Researcher: The target is a type II toxin-antitoxin system HicB family antitoxin from Streptococcus: MMLKAYPAIFHKEINGYWVEVPEFAGGTQGGNFEEAMMNAQEFLQAILETHQKEGITWPNPSDMEQKSCTDSSANLVKVEVHENQLKL

The starting binder is an antibody Fv: VH: QVQLVQSGAEVKKPGASVKVSCRASGYTFTNYLISWVRQAPGQGLEWMGWIIFNIGYTDYSQKLQGRVTMTTDTSTNTVYMELRTLQSDDTAVYYCARPDSEGKFFFLRFGMDVWGQGTTVTVSS VL: DVVMTQSPLSLPVTLGQPASISCRSSQSPTKSQLYFGLNWFQQGPGQSPRRLIYKVSKRASGVPDRFSGSGSGTDFTLKISRVEAEDVGVYYCMQGLDTSATFGGGTKVEIK

In silico complex, binder last:
């Protein structure tokens, strides 16, 4: 099973979470942590499927650490994506 | 069709503040990013920052950090950009712009496909 | 921050002739950053900018096929195969390699 995990920053807000995914200069949001996590996984699946469709190599995940987060309410999460679960 | 409609021209004195509005219409989805870009007379485009509309998270250019504040009003589908401590070199046309979005996802890298009409701000003594 | 350097700054062109505009990034992006991050905008006189090209080479909706984009590494090119009168204006490249966006300095296309 080929597994990659990309760093994502989960910013807690009054109305839920927004999720920053630095590798791809984008992200998503959710009304709670579980929804935000599910949406972050979907985000990564969608963008990496586009990489495969266009013949672009998946980027290597960065070595971002929790201490890089300046927002004390933010959590760094390594979001998993399974290569063999992508649509082809 | 998606449109971004901005507030009208402003004339300000040095040291004042300006607050420009940008209202989205033709699209009711609230989960997208709005960027602000300005253009001084005869000059190129300068990115100022962005805001995630629904949750109000912001990131500002280093040049403007401390002088710019972006806010949202979700009930009116409107974003505001306020620039404080105006100087004459802040004279510019100020644009709001939306990058492509795809449902619940947003991307800076897809560029800015919808632009407002621009708001001229003149700072003079 | 990424710096985008455009050349030439001014490009006088004869109607019906080709035009070529260069944009160079100060950072060498990954293929992923390159594919998603490079855009070209056109700004006609007195108008808001409009997007011409995204993803390096993809034309935005309604953009004529005389416009094409290409590039690799740090070097990118916008070509107009046959310049028409409505193509007058300033062209900007833009790259978003991180969470911010950076525009090139612009290239003014004029009919000589």
């Amino acid at each position: 099973m080929m597994l990659k995990a990309y760093p994502a920053i989960f910013h807690k807000e009054i109305n839920g979470y927004w999720v920053e995914v630095p590798e791809f200069a984008g992200g998503t949001q959710g009304g709670n942590f579980e929804e935000a996590m599910m949406n972050a996984q979907e985000f990564l699946q969608a963008i990496l499927e586009t990489h495969q469709k266009e013949g672009i190599t998946w980027p290597n995940p960065s070595d971002m650490e929790q201490k890089s987060c300046t927002d004390s309410s933010a959590n760094l999460v390594k979001v998993e994506v399974h290569e063999n679960q992508l649509k082809l | 069709q998606v449109q971004l409609v901005q507030s009208g021209a402003e004339v300000k004195k040095p040291g004042a503040s300006v607050k420009v509005s940008c209202r989205a219409s033709g699209y009711t989805f609230t989960n997208y990013l709005i960027s602000w870009v300005r253009q001084a007379p005869g000059q190129g485009l300068e990115w100022m920052g962005w805001i995630i509309f629904n949750i109000g998270y912001t990131d500002y250019s280093q040049k403007l950090q401390g002088r710019v504040t972006m806010t949202t009003d979700t009930s009116t589908n409107t974003v505001y950009m306020e620039l404080r401590t105006l100087q004459s070199d802040d004279t510019a046309v100020y644009y709001c712009a939306r990058p492509d979005s795809e449902g619940k996802f947003f991307f800076l890298r897809f560029g800015m496909d919808v632009w407002g009409q621009g708001t001229t701000v003149t700072v003079s003594s | 921050d990424v710096v985008m350097t455009q050349s030439p700054l001014s490009l006088p062109v004869t109607l019906g002739q080709p035009a070529s505009i260069s944009c160079r990034s100060s950072q060498s992006p990954t293929k992923s950053q390159l594919y998603f991050g490079l855009n070209w905008f056109q700004q006609g006189p007195g108008q808001s900018p409009r997007r011409l090209i995204y993803k390096v080479s993809k034309r935005a909706s309604g953009v004529p096929d005389r416009f094409s984009g290409s590039g690799s590494g740090t070097d990118f090119t916008l070509k107009i195969s046959r310049v028409e009168a409505e193509d007058v204006g300033v062209y900007y490249c833009m790259q978003g390699l991180d969470t911010s966006a950076t525009f090139g300095g612009g290239t003014k296309v004029e009919i000589k």

Where is the site?

Modeller: It spans target strand residues including W18 and A25 to Q29, helical residues between N39 and E54, and loop residues such as E13 and P22 to F24. Binder residues carry VH or VL, and unlabelled residues are the target's. Numbering is sequential along each chain. Every structure and effect here is computed rather than measured.

Researcher: The starting baseline has no reliable pose, so its contacts are unknown. Is it predicted to bind more weakly with VH I55T and VH Y57W?

Modeller: Not weaker, just equivalent in the prediction. These CDR-H2 substitutions leave the pose unresolved, and neither is kept.

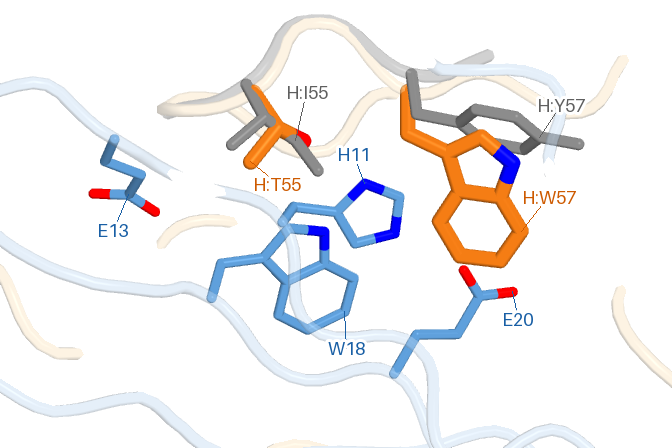
VH I55T and VH Y57W near H11, E13, W18 and E20, with the old binder overlaid on the new pose, old side chains gray, new ones orange and target residues blue. Only one of the repeated predictions is pictured each time, with dashes for its possible hydrogen bonds; the description keeps to bonds found in a majority of the models.

Researcher: Do VH N31D and VH N54G, also without known contacts, leave predicted binding intact?

Modeller: Yes, essentially untouched. The variant still has no dependable placement, and the baseline stays.

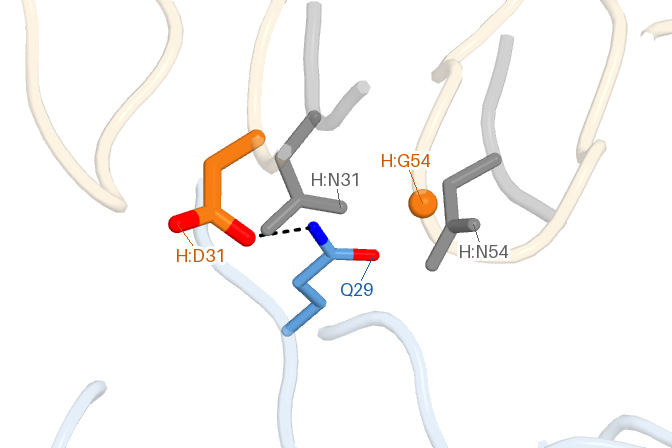
VH N31D and VH N54G, shown with Q29.

Researcher: True or false: VH N31D alone changes modelled binding very little.

Modeller: True. The aspartate grazes Q29, apparently too lightly to matter, and is not carried forward.

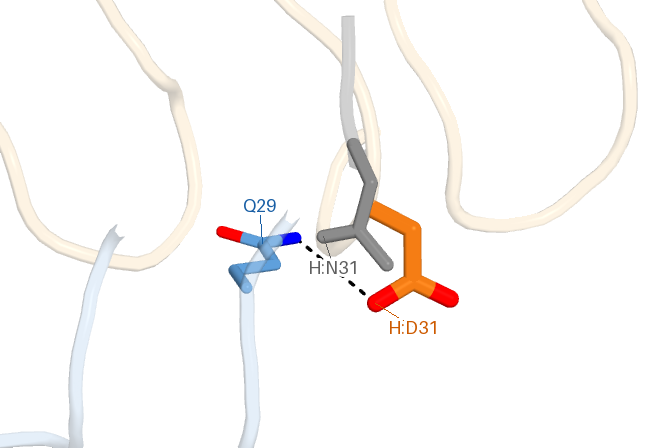
VH N31D beside Q29.

Researcher: Would VH I55Q with VL T99W make this unplaced baseline a weaker predicted binder?

Modeller: Stronger, in fact, by the prediction, and this becomes the baseline. VH Q55 lies against E13, N15, Y17 and Q29, hydrogen bonding to Q29 and the G16 backbone. VL W99 covers W18, E20, A25 and G26 and hydrogen bonds to E20. An amide and a broad indole may each anchor a loop, though their contributions cannot be separated.

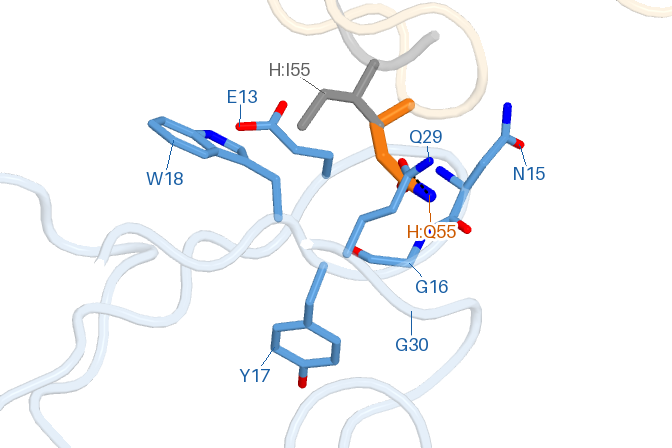
VH I55Q among E13, N15, G16, Y17 and Q29.

Researcher: VH Y32 only brushes Q29, and VL D98 brushes A25. Do VH Y32R and VL D98Q preserve computed binding?

Modeller: Yes, and they improve it, so both stay. VH R32 has no stable partner here, and VL Q98 just skims P22 and A25. Elsewhere, VH F106 gains G26, and VH L108 meets A25 with a hydrogen bond between backbones, while VH Q55 loses Q29 and VL W99 loses A25. The benefit may be indirect, through better seating of CDR-H3.

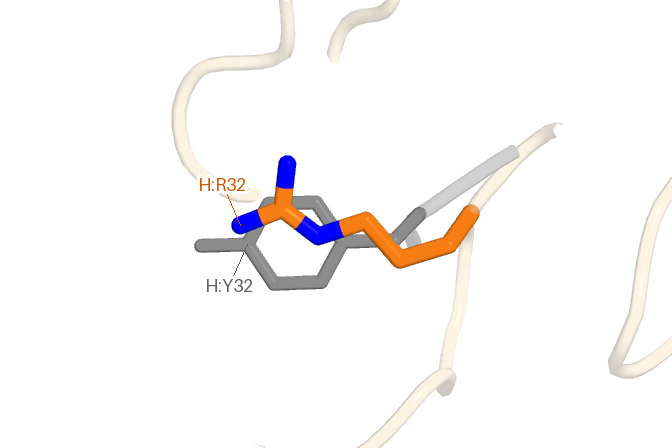
VH Y32R, with no target residue close enough to draw.

Researcher: VH W50 has no lasting contact, and VL K55 just reaches T50. True or false: VH W50Y with VL K55L hardly alters predicted binding.

Modeller: False; it deteriorates, and both are dropped. VH Y50 grazes E20 and VL L55 grazes T50, but the pose shifts, parting VL S32 from H51 and VL F36 from T50. One or both original residues may help position the loops.

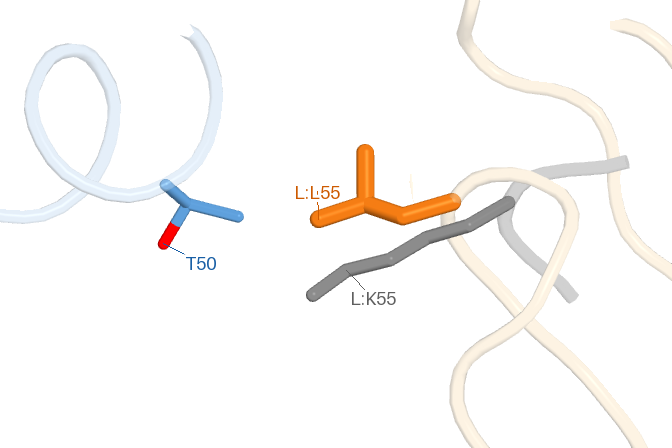
VL K55L beside T50.

Researcher: VH I52 rests on W18. VH F106 contacts W18 and G26 to T28, pairing backbones with G27. Are VH I52T and VH F106L expected to weaken binding?

Modeller: Yes, the variant is predicted to be far weaker, so the baseline stands. No reliable pose remains. Shrinking two hydrophobic side chains around W18 plausibly removes central support, though either could be responsible.

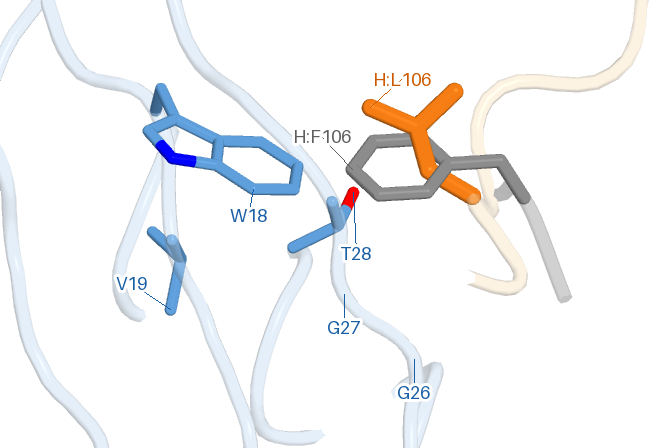
VH F106L with W18, V19, G26, G27 and T28.

Researcher: VH F107 sits against F43 and I47. VH R109 leans on F24 and hydrogen bonds to the E23 and F24 backbones. Does modelled binding survive VH F107Y with VH R109Q?

Modeller: Yes, and it improves, giving a new baseline. VH Y107 keeps both helix contacts, and VH Q109 keeps the F24 backbone bond. VL W99 regains A25, while VL S32 loses H51 and VL F36 loses T50. A neutral amide seems sufficient beside F24, but the contacts do not clearly explain the gain.

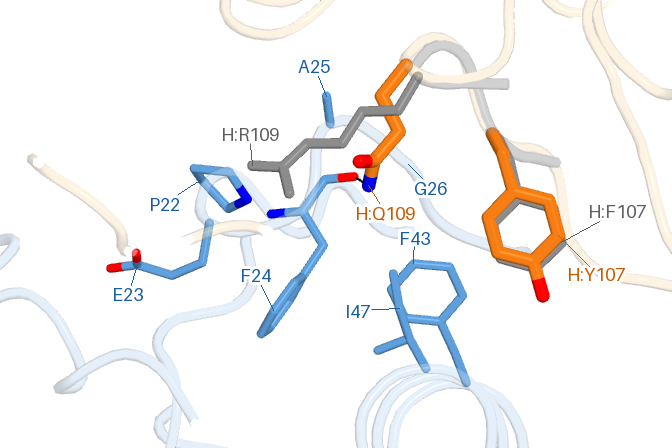
VH F107Y and VH R109Q with E23, F24, F43 and I47.

Researcher: VL G96 lightly touches A25, and VL L97 skims P22 and A25. True or false: VL G96S with VL L97N makes little predicted difference.

Modeller: True, and neither is adopted. Both new residues merely brush A25, which suggests that they are peripheral.

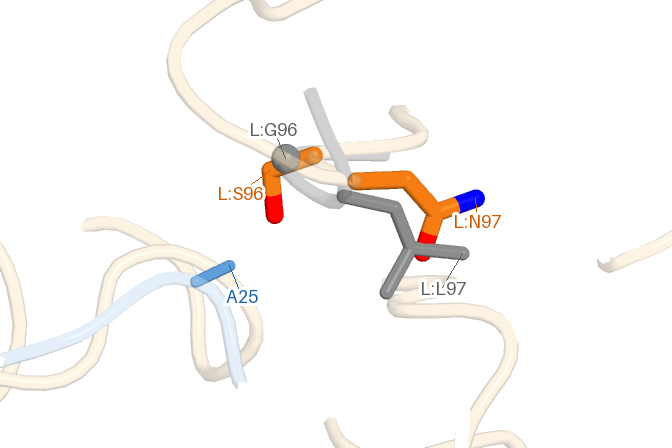
VL G96S and VL L97N near A25.

Researcher: VH F105 contacts T28, E42 and F43, while VL Y35 lies on H51, E54 and I56. Do VH F105L and VL Y35N weaken computed binding?

Modeller: Yes, they do, and the baseline holds. VH L105 retains E42 and F43 but loses T28, and VL N35 hardly reaches I56. VH K104 also loses its hydrogen bond to N39. New VL contacts with E23 and T50 apparently cannot replace the surface the two rings cover.

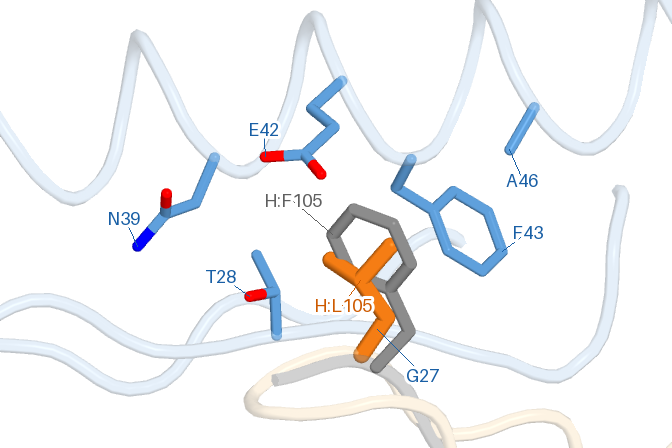
VH F105L among T28, N39, E42 and F43.

Researcher: VH F105 thus still meets T28, E42 and F43, while VH F110 has no regular partner. Do VH F105H and VH F110Y leave predicted binding intact?

Modeller: Yes, and they strengthen it, so both join the baseline. VH H105 keeps that packing, adds N39, and hydrogen bonds to T28 and E42. VH Y110 grazes I47. VL F36 gains T50 and E54, although VH K104 loses its N39 bond and VH F106 loses T28. A polar ring probably suits this partly polar patch, but the tyrosine may contribute too.

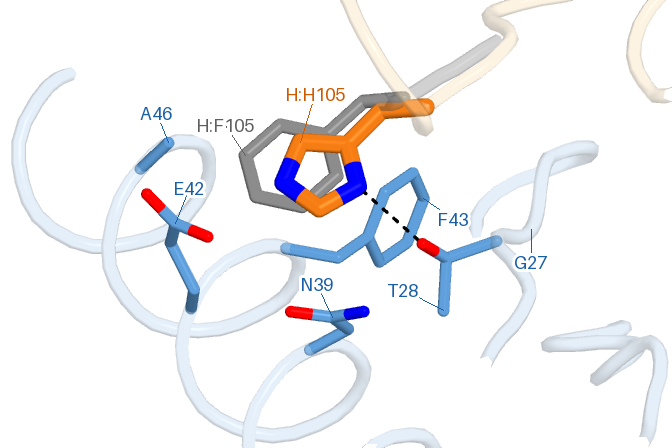
VH F105H among T28, N39, E42 and F43.

Researcher: VH F53 makes no consistent contact, and VH Q109 bonds to the F24 backbone. True or false: VH F53P with VH Q109P changes modelled binding very little.

Modeller: False; it worsens, and neither stays. VH P53 remains unengaged, and VH P109 touches A25 but cannot donate a hydrogen bond. VH H105 loses its E42 bond, and VH L108 its packing against A25. Either proline might also distort its loop.

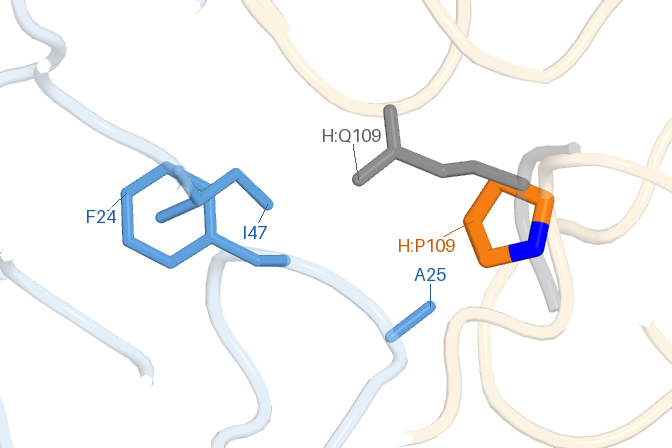
VH Q109P with F24, A25 and I47.

Researcher: VH N54 has no persistent target contact. Does VH N54G alone make this baseline a weaker predicted binder?

Modeller: Not weaker; it is predicted to be stronger, and the glycine is kept. It makes no firm contact itself, but VH R32 gains a salt bridge with E13. Glycine may let CDR-H2 relax or make room for that arginine. That could explain its earlier lack of effect alongside VH N31D, with no arginine there and no settled pose.

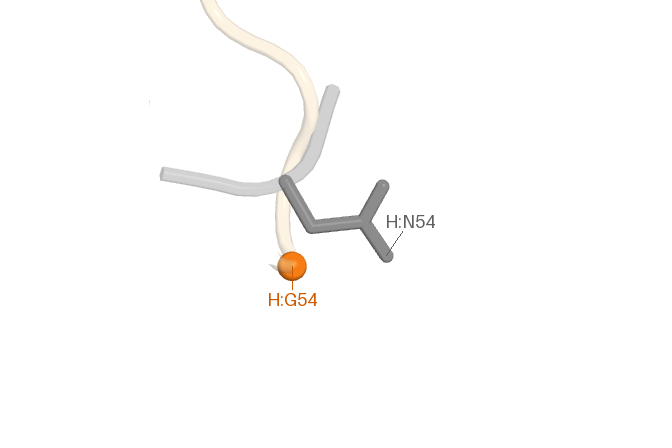
VH N54G, with the old binder overlaid on the new pose and no target residue near enough to draw.

Researcher: VH L108 rests on A25 and pairs with its backbone. VL Q33 bonds to the E23 backbone and contacts F24 and P59. Is computed binding preserved with VH L108V and VL Q33I?

Modeller: No, it is severely impaired, and both are discarded. VH V108 keeps the A25 interactions, whereas VL I33 retains only F24. VL S32 picks up P59, but VH R32 loses Q29 and VL W99 loses a bond to the P22 backbone. The missing glutamine amide is a likely cause, though not an isolated one.

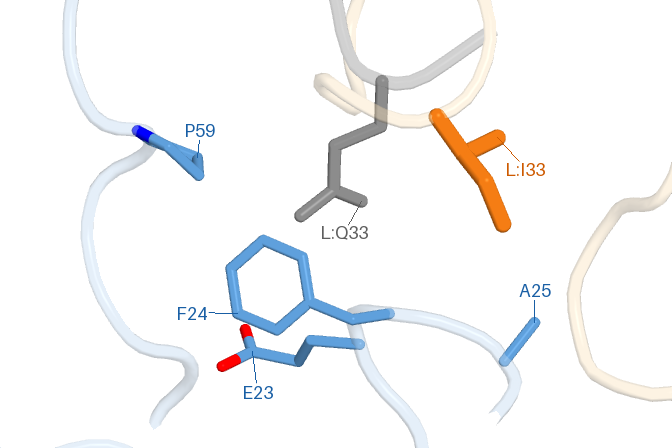
VL Q33I with E23, F24, A25 and P59.

Researcher: True or false: VH I52S with VL Q33V, replacing the partner of W18 and that same glutamine, scarcely affects predicted binding.

Modeller: False; it falls sharply, and the baseline is unchanged. VH S52 hardly reaches W18, and VL V33 holds only F24, although VL S32 gains H51. Lost hydrophobic packing and the lost E23 bond could both contribute.

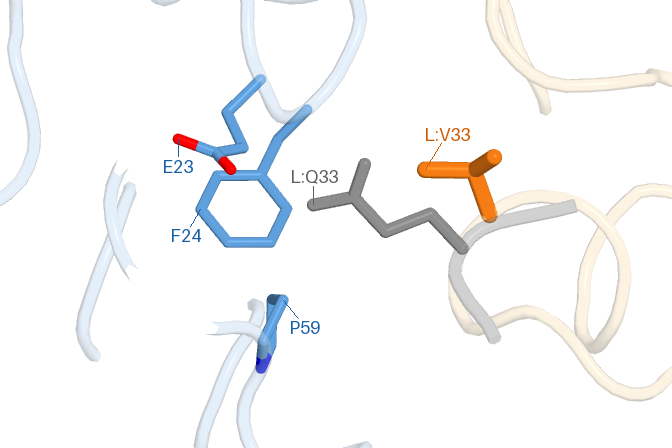
VL Q33V with E23, F24 and P59.

Researcher: VH Y57 lies against H11 and W18, and VL G96 grazes A25. Is weaker binding expected from VH Y57W with VL G96S?

Modeller: Yes, much weaker in the prediction, so neither is retained. VH W57 keeps both contacts and adds D71, VL S96 still grazes A25, and VH F106 regains T28. However, the VH R32 salt bridge and the VL W99 bond to P22 disappear. Each substitution appears earlier in a neutral pair, so perhaps extra bulk only hurts once the fit is this close.

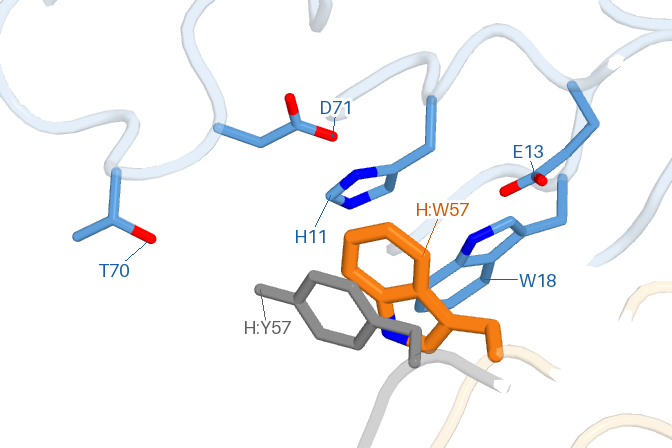
VH Y57W among H11, E13, W18, T70 and D71.

Researcher: VH I52 contacts W18. VH K104 touches Q29 and N39, forms a salt bridge with E42, and bonds through its backbone to T28. Do VH I52L and VH K104R leave modelled binding intact?

Modeller: No, they impair it, and are set aside. VH L52 still meets W18. VH R104 keeps T28 and Q29 but leaves N39 and bridges to E35 instead of E42, while VH R32 loses Q29. The redirected charge may fit less well, though leucine's different branching could also matter.

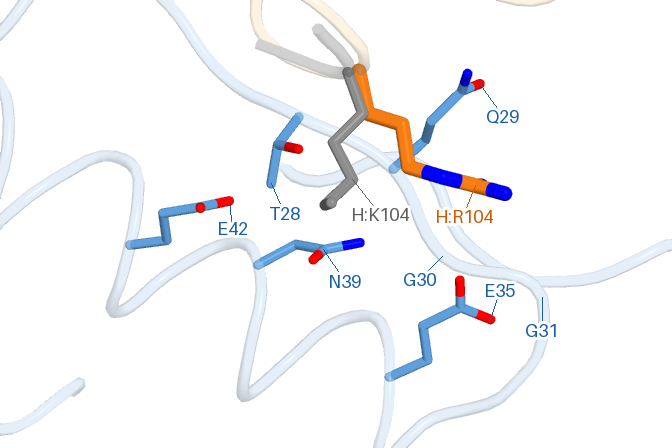
VH K104R with T28, Q29, E35, N39 and E42.

Researcher: Which design comes out best overall?

Modeller: The one carrying VH Y32R, VH N54G, VH I55Q, VH F105H, VH F107Y, VH R109Q, VH F110Y, VL D98Q and VL T99W. It has a confident modelled interface and is predicted to bind far better than the start: VH: QVQLVQSGAEVKKPGASVKVSCRASGYTFTNRLISWVRQAPGQGLEWMGWIIFGQGYTDYSQKLQGRVTMTTDTSTNTVYMELRTLQSDDTAVYYCARPDSEGKHFYLQYGMDVWGQGTTVTVSS VL: DVVMTQSPLSLPVTLGQPASISCRSSQSPTKSQLYFGLNWFQQGPGQSPRRLIYKVSKRASGVPDRFSGSGSGTDFTLKISRVEAEDVGVYYCMQGLQWSATFGGGTKVEIK

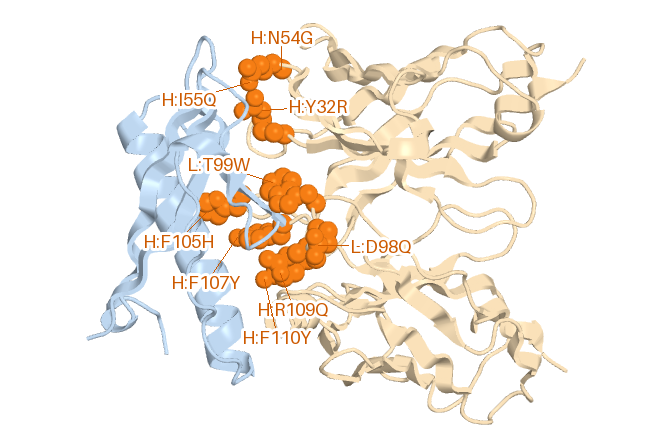
The whole final complex, with the target pale blue, the binder pale orange and side chains that differ from the start as orange spheres.

Researcher: What does this target want from a binder?

Modeller: The predictions favor a CDR-H3 that follows the target's strand, with VH F106 and VH L108 pairing backbones with G27 and A25. Around that core, they favor lysine at VH 104 for E42, a polar ring at VH 105 by T28, an aromatic at VH 107 against F43 and I47, and an amide at VH 109 by F24.

On one flank, VH I52 and VH Y57 cover W18, while VH R32 and VH Q55 meet E13, apparently helped by glycine at VH 54. On the other, VL Q33 and VL W99 hydrogen bond to the backbone at E23 and P22, and the aromatics VL Y35 and VL F36 cover the region from T50 to I56.

The predictions argue against aliphatic residues at VL 33, replacing VH I52, trading contact rings for smaller nonaromatic side chains, prolines at VH 53 and VH 109, and enlarging VH Y57 or VH K104 in the settled interface. Each warning comes from paired substitutions, so the blame on any single position remains an inference.